Target, the terminase small subunit of Nitunavirus (the sequence may be a single domain of it): MAKKKHNLADQISEWDRVIQKQFDEKRERDQLLEPIRPTIPRIVNSAETLGRLAHYIQLTSDMAHEGLLAADKAQRIIDNQIKHMTSEMKYLSMFLKKEDEE
Starting binder, a nanobody of 116 residues: QVQLVESGGGLVQPRGSLRLSCAASGFTGDIYRMSWYRQAPGKEREMVSTITINLGITNYSDSVKGRFTISRDNAKNTVYLHMNSLKPEDTAVYYCNAWDPDTEPWGQGTQVTVSS

A model of the two together, with the target as the first chain:
Amino acid sequence: MAKKKHNLADQISEWDRVIQKQFDEKRERDQLLEPIRPTIPRIVNSAETLGRLAHYIQLTSDMAHEGLLAADKAQRIIDNQIKHMTSEMKYLSMFLKKEDEE
Amino acid sequence: QVQLVESGGGLVQPRGSLRLSCAASGFTGDIYRMSWYRQAPGKEREMVSTITINLGITNYSDSVKGRFTISRDNAKNTVYLHMNSLKPEDTAVYYCNAWDPDTEPWGQGTQVTVSS
């Protein structure tokens, strides 16, 4: 008769198999993520920058509409913020671009 | 053409401090982001810290977070890296970079060596 599944040697083998599988799965995940791990914080930082610029553009427009900021000054501020957004989008695209895939 | 000049590197004991400077000149457009990178022997260049010039939004790699601080002096077009609690693994050539879509200029680098 084959060994019972619940004897001590079989239980130890089962635990070792489960632990090894979990360890292998973690290693595989880490290997897949490692190429992008240093890039993710840069993407998040750039997205925060773009979000703040968009908010400042809206705020500047609102202040001009309410008469709290001269229209020509508001336009110059918004133009600079748009230039900054354009520059930041190119910066962000650098991290989203992959080299040739095979 | 943009020129970036790094300074302030040197030899320092563990737990010591240094302040690096990067002075920017010669730019014809606006510079919106400046960064510090480092490259240790046998390793790839890695980003250490970055700052948006107009907004002051900063970011740090995990390895330096809490120990290094990036700052800017707008009047001098200069960016600083304040390095505290230095460790031997911080030993590297430190490079300054200004983001420019067309050129992406880099400085020549300044050596930081942390040893007892």

The terminase small subunit helps a tailed phage recognise its own DNA for packaging. The site lies on helices of the target, in two stretches of sequence: one from R37 to Y56, the other from N80 to F95. It mixes greasy and aromatic side chains (L53, Y56, Y91, M94) with basic ones (R42, R52, K90), acidic ones (E48, E88) and small polar ones (N45, T49, S87). Every structure and every outcome here was computed; none was measured. Residues are numbered sequentially along each chain, not by an antibody scheme.

In the starting design, R33 in CDR1 formed a salt bridge with the target's E88, hydrogen bonds with N45 and T49, and packed against Y91. Y32 beside it hydrogen-bonded to N80. In CDR2, T52, L55 and I57 covered T49, R52, L53, Y56 and H84. In CDR3, W99 lay over K90, Y91 and M94 and hydrogen-bonded to S87. Each design below was built on the working design, the best one so far, and compared with it.

The first design carried D30N+T50I+I57L, and was less likely to bind, by the model. The starting binder stayed the working design. D30 in CDR1 had only grazed the target's N80, and T50 in CDR2 had only grazed N45 and Y91, while I57 packed on T49 and R52. The new pose was too uncertain to show what replaced those contacts. T50I may have cost something by putting a greasy side chain beside the polar N45, but the three mutations were not separated.

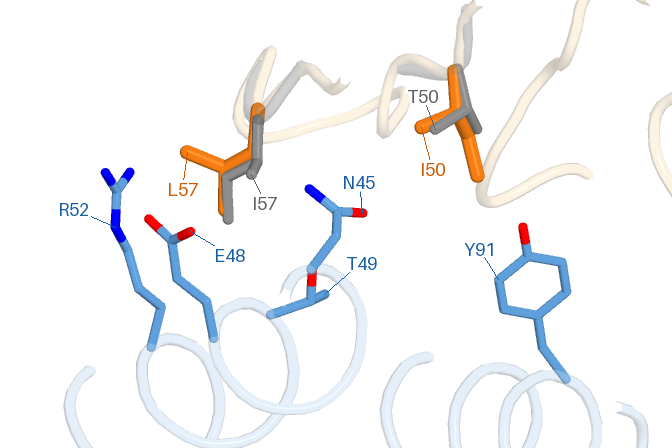
T50I and I57L near the target's N45, E48, T49, R52 and Y91 (blue), with the old side chains in gray and the new ones in orange, laid onto the earlier pose. Only one of the repeated predictions is pictured each time, with dashes for its possible hydrogen bonds; the description keeps to bonds found in a majority of the models.

Next came T52V+I57L+E104Y, also a poorer predicted binder, so nothing was carried forward. T52 had packed on the target's T49 and I57 on T49 and R52, while E104 in CDR3 made only slight contact with M94. The model again gave no trustworthy pose, so the contacts cannot explain the result. I57L had now appeared in two poorer designs, though never alone.

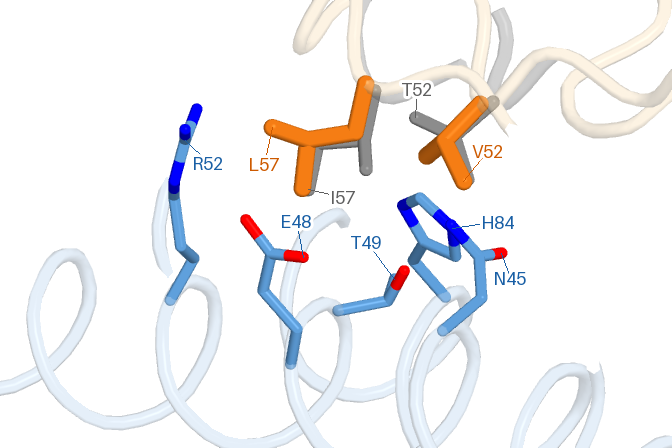
T52V and I57L near the target's N45, E48, T49, R52 and H84, laid onto the earlier pose.

The third design, R33K+T52I+P101D, was far more likely to bind, by the model, and all three mutations were carried forward. K33 kept the salt bridge with the target's E88 but gave up the hydrogen bonds of R33 to N45 and T49. I52 reached beyond T49 to L53 and H84. D101, where P101 had only packed on K90, now hydrogen-bonded to S87, and its backbone bonded to K90. The binder also shifted: S35 gained a hydrogen bond to N45 and Y37 packed on P41 and R42, while Y32 lost its bond to N80. A likely contribution is the larger greasy surface of isoleucine beside L53, but the gain belongs to the set.

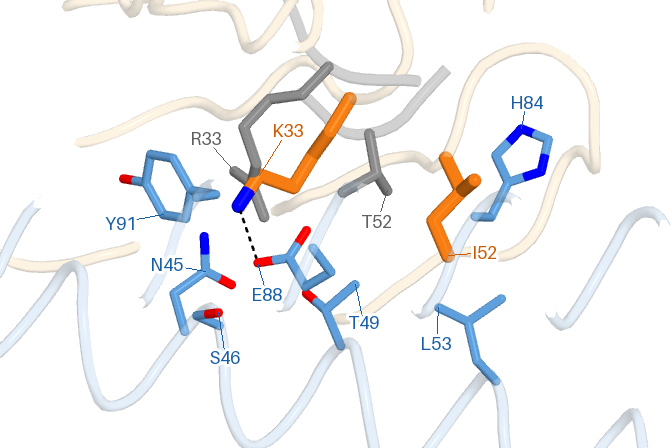
R33K and T52I near the target's N45, S46, T49, L53, H84, E88 and Y91.

I57F+W99L+D101P followed, with a strongly negative predicted effect, and the working design stood. W99 had packed on the target's K90, Y91 and M94 and hydrogen-bonded to S87; L99 kept only the packing on Y91. P101 lost the hydrogen bonds of D101 and merely brushed S87 and M94. F57 moved from Y56 to R52. The pose shifted, and although Y32 gained hydrogen bonds to E88, I52 lost L53 and H84. Leucine's smaller, non-aromatic side chain probably covered this patch less well than tryptophan.

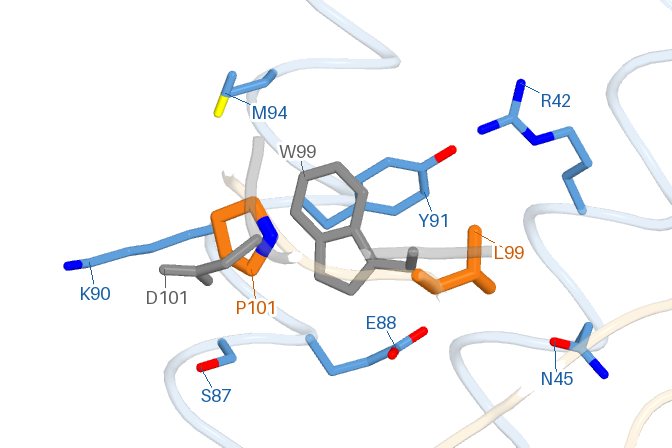
W99L and D101P near the target's R42, N45, S87, E88, K90, Y91 and M94.

The design with Y32L+T103I+E104D was a better predicted binder, by a plain margin, and became the working design with all three mutations. The direct contacts say little about why. L32 only skimmed the target's H84 and S87, where Y32 had packed on S87. Residue 103 had no steady contact before or after. D104 kept everything E104 had: a salt bridge with R42, plus a hydrogen bond and packing to Y91. The visible gains lay elsewhere, as K33 now packed on T49 and Y91, and Y37 on N45.

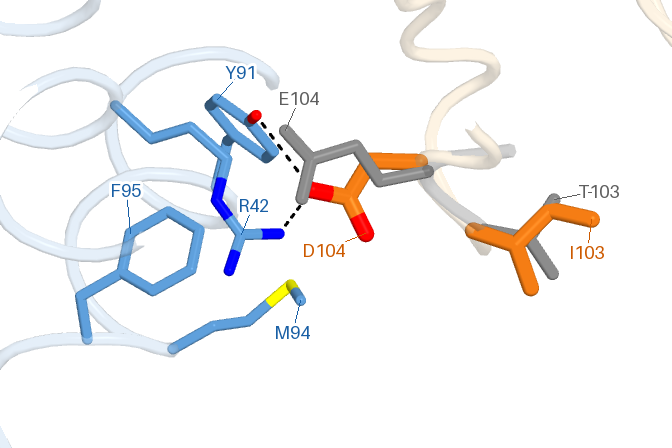
T103I and E104D near the target's R42, Y91, M94 and F95, with the old binder laid onto the new pose.

S35L+I57M+D104P was then tested on that background and was far less likely to bind, by the model; the working design was kept. S35 had hydrogen-bonded to the target's N45, I57 had packed on Y56, and D104 had held R42 and Y91. No reliable pose came back to show their fate. Still, neither leucine nor proline has a side chain that can hydrogen-bond, and proline cannot supply the negative charge that paired with R42, which probably hurt.

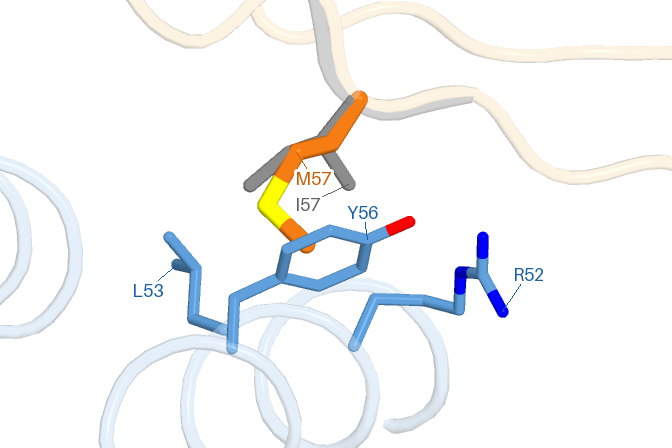
I57M near the target's R52, L53 and Y56, laid onto the earlier pose.

L32G+S35P+T58S was likewise a much poorer predicted binder, and none of it was retained. L32 had made only light contact with the target's H84 and S87, S35 had bonded to N45, and T58 had used its backbone to hydrogen-bond to R52. The model could not place the variant with confidence. S35P removed the hydroxyl that had bonded to N45, a plausible part of the loss, but the share of each mutation is unknown.

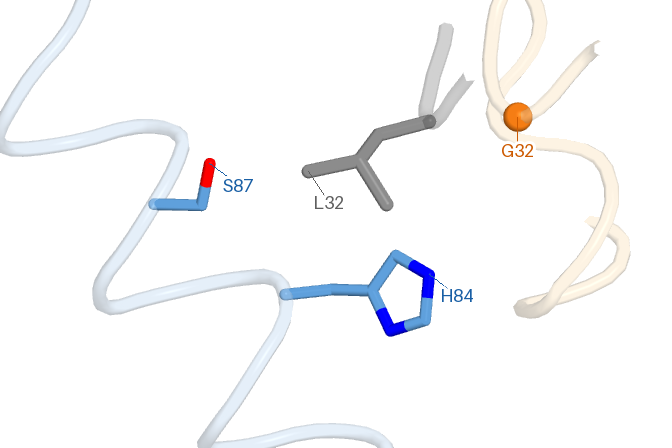
L32G near the target's H84 and S87, laid onto the earlier pose.

In W99M+D101Q+D104E, all three mutations fell in CDR3. The predicted effect was negative and large, and the working design remained in place. W99 had packed on the target's K90, Y91 and M94; D101 had joined S87 and K90, the latter also by a salt bridge; D104 had paired with R42. The resulting pose was not dependable. Glutamine is neutral, so D101Q gave up the charge that had faced K90, which may have contributed.

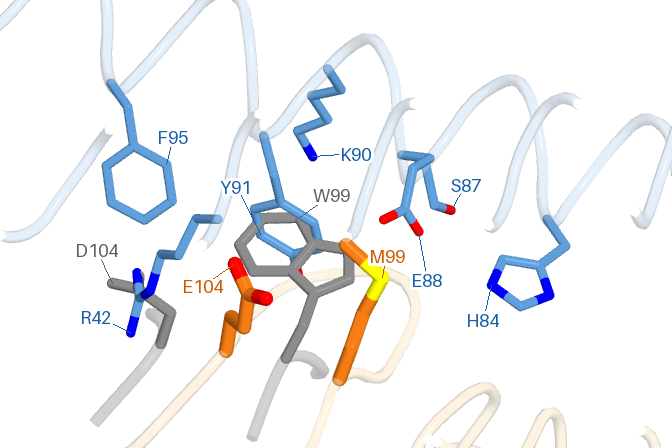
W99M and D104E near the target's R42, H84, S87, E88, K90, Y91 and F95.

L55N+W99M+D101A was less likely to bind, by the model, and was not adopted. This time the pose could be read. N55 exchanged packing on the target's Q81 and H84 for a hydrogen bond to Q81 and packing on Y56. M99 packed on S87 and E88, losing K90, Y91 and M94. A101 only touched S87 and K90, without the bonds of D101. New hydrogen bonds from K33 to T49, N54 to Q81 and N59 to R52 did not make up the difference. The loss of the aromatic ring at 99 and the charge at 101 is a reasonable, unproven explanation.

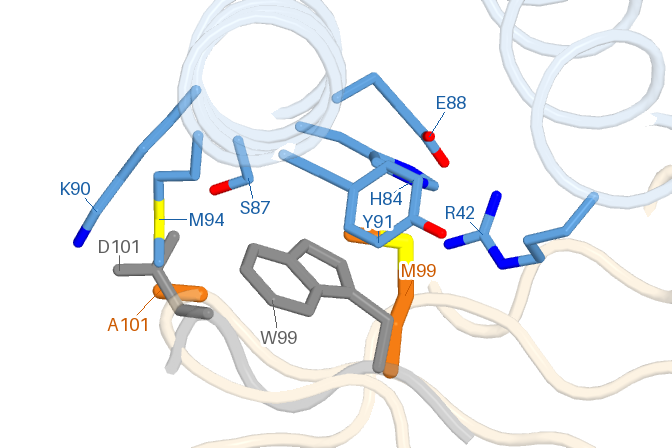
W99M and D101A near the target's R42, H84, S87, E88, K90, Y91 and M94.

K33T+T50D+I52T proved a far poorer predicted binder, leaving the working design unchanged. K33 had formed the salt bridge with the target's E88 and packed on T49 and Y91; T50 had hydrogen-bonded to N45; I52 had covered T49, L53 and H84. The variant's own pose was unclear. Threonine carries no charge, so K33T removed the partner of E88, probably at a cost.

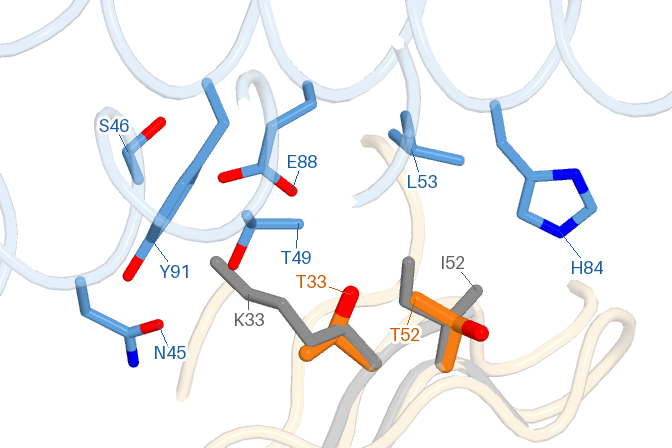
K33T and I52T near the target's N45, S46, T49, L53, H84, E88 and Y91, laid onto the earlier pose.

T50N+N97D+D104E was also much less likely to bind, by the model, and was set aside, despite several new bonds. N50 hydrogen-bonded to the target's T49 as well as N45. D97, where N97 had only grazed R42 and Y91, made a salt bridge with R42 and a hydrogen bond to Y91. E104, however, reached R42 only through its backbone, and D101 lost its bonds to S87 and K90. The new acid at 97 may simply have taken over the role of D104, bringing little net gain.

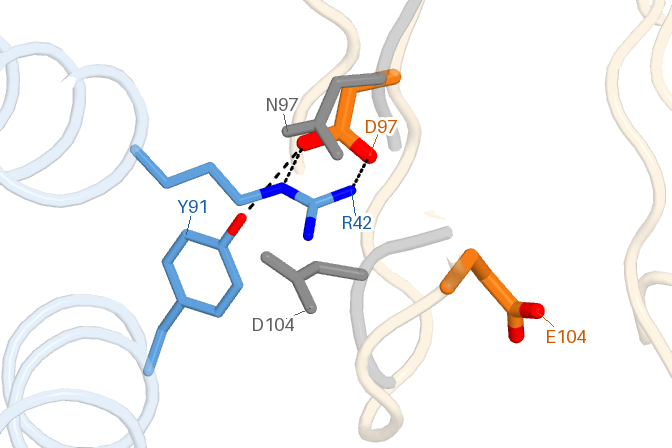
N97D and D104E near the target's R42 and Y91, with the old binder laid onto the new pose.

K33R+D101I+D104E had a strongly negative predicted effect, so the working design did not change. K33 had paired with the target's E88, D101 with K90 and D104 with R42. The model offered no firm pose. K33R and D104E both keep their charge, whereas D101I replaces an acid near K90 with a greasy side chain, so D101I is the more obvious suspect, though not an isolated one.

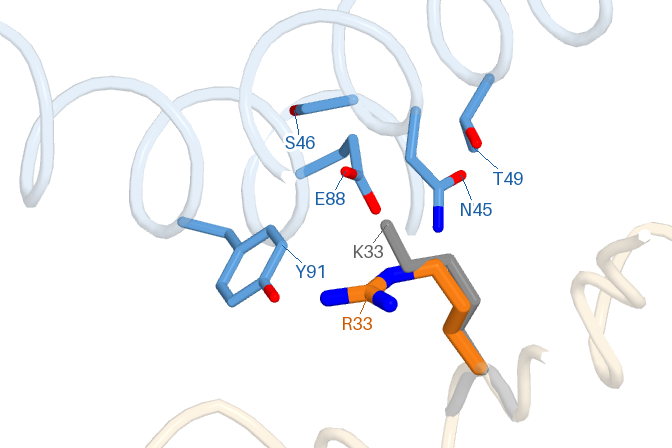
K33R near the target's N45, S46, T49, E88 and Y91, laid onto the earlier pose.

T50R+I57L+D104E was again a far poorer predicted binder, and no mutation was kept. On paper the replacements did well. R50 hydrogen-bonded to the target's N45 and T49 and formed a salt bridge with E48; L57 still packed on Y56; E104 kept the salt bridge with R42 and its contacts with Y91. K33 lost its packing on E88 and Y91, but the listed contacts do not account for so large a drop.

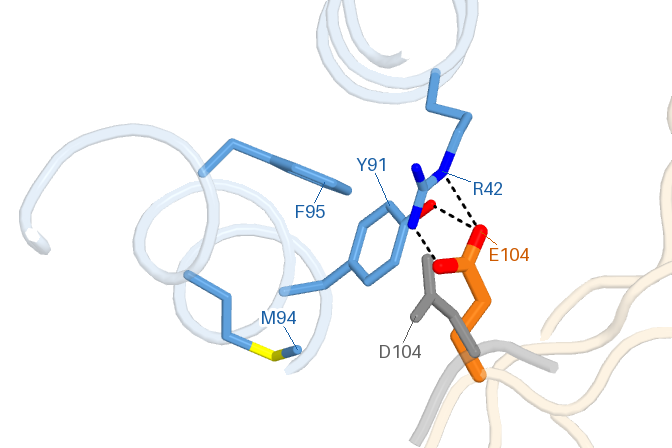
D104E near the target's R42, Y91, M94 and F95.

I52H+N59K+D101Q was much less likely to bind, by the model, and the working design carried on. H52 only touched the target's T49 and E88, where I52 had packed on T49, L53 and H84. K59 left E48 and R52 for a salt bridge with E88 and a hydrogen bond to T49. Q101 moved to Y56 and Q81. The whole pose shifted, and K33 and S35 lost contacts with T49, E88 and N45. One possible reading is that a second lysine competed with K33 for E88.

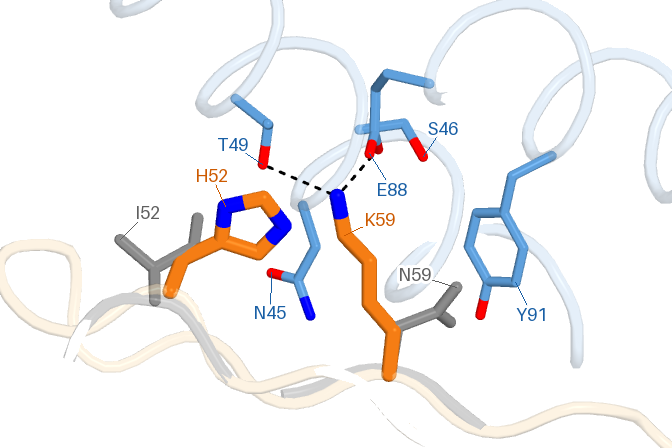
I52H and N59K near the target's N45, S46, T49, E88 and Y91, with the old binder laid onto the new pose.

L55I+I57V+N97H was a poorer predicted binder, though not drastically so, and was left out. I55 kept the target's H84 but lost Q81, and V57 still packed on Y56. H97 gained packing on R42 and a hydrogen bond to Y91. Meanwhile K33 lost its packing on T49 and Y91. These changes are mixed, and they do not single out a cause.

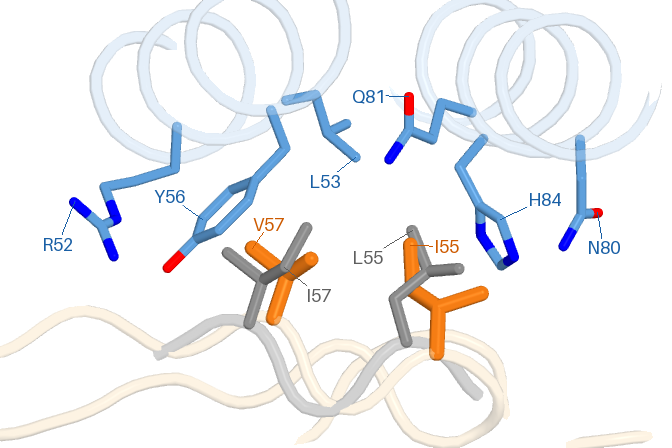
L55I and I57V near the target's R52, L53, Y56, N80, Q81 and H84.

K33T+N54S+W99V was a far poorer predicted binder and did not replace the working design. The binder settled in a different pose: T33 contacted the target's I77 and N80, V99 packed on R76, and S54 only touched I77. The salt bridge to E88 and the tryptophan's contacts with S87, K90, Y91 and M94 were gone. Losing the charge at 33 and the aromatic ring at 99 together may have released the original arrangement.

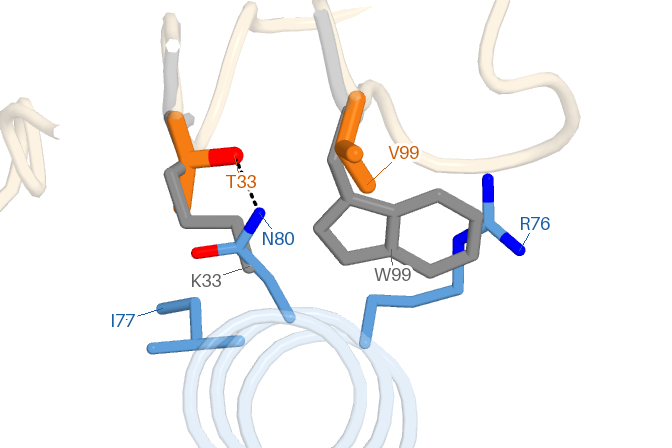
K33T and W99V near the target's R76, I77 and N80, with the old binder laid onto the new pose.

The best design overall was therefore the one that added Y32L+T103I+E104D to R33K+T52I+P101D. It was far more likely to bind than the starting design, by the model, and its predicted interface was confident.

Best design: QVQLVESGGGLVQPRGSLRLSCAASGFTGDILKMSWYRQAPGKEREMVSTIIINLGITNYSDSVKGRFTISRDNAKNTVYLHMNSLKPEDTAVYYCNAWDDDIDPWGQGTQVTVSS

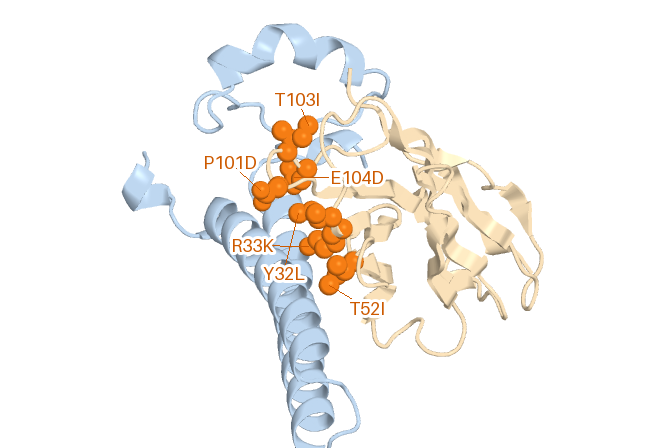
The whole complex, with the target in pale blue, the binder in pale orange and the side chains that differ from the start as orange spheres.

The predictions favor a binder that matches charge around a greasy centre. Position 33 wants a basic side chain facing the target's E88: lysine served in the best design, and both designs with threonine there fared far worse. Arginine also made the salt bridge in the starting design, so the poor result with K33R, which came with other mutations, does not rule it out. Positions 101 and 104 want acids, near K90 and R42 respectively. At 101, proline, glutamine, alanine and isoleucine all appeared in poorer designs than aspartate. At 104, glutamate can make the same contacts as aspartate, but every return to it came in a losing combination, so the preference for aspartate is tentative.

Position 99 wants tryptophan over K90, Y91 and M94; leucine, methionine and valine all accompanied losses. Position 52 favors isoleucine against T49, L53 and H84, over threonine, valine or histidine. Isoleucine at 57 and leucine at 55 are best left alone, since no substitute tried there was part of a better design. Small polar residues at 35 and 50 suit N45, and greasy or proline replacements at 35 are worth avoiding. Position 32 tolerates leucine with little direct contact.

Above all, adding bonds is not enough. Designs with new salt bridges at 50, 59 or 97 were still predicted to be poorer, often while contacts of K33 or D101 were lost. Because the mutations always came in threes, each preference is a lead to test singly, not a settled rule.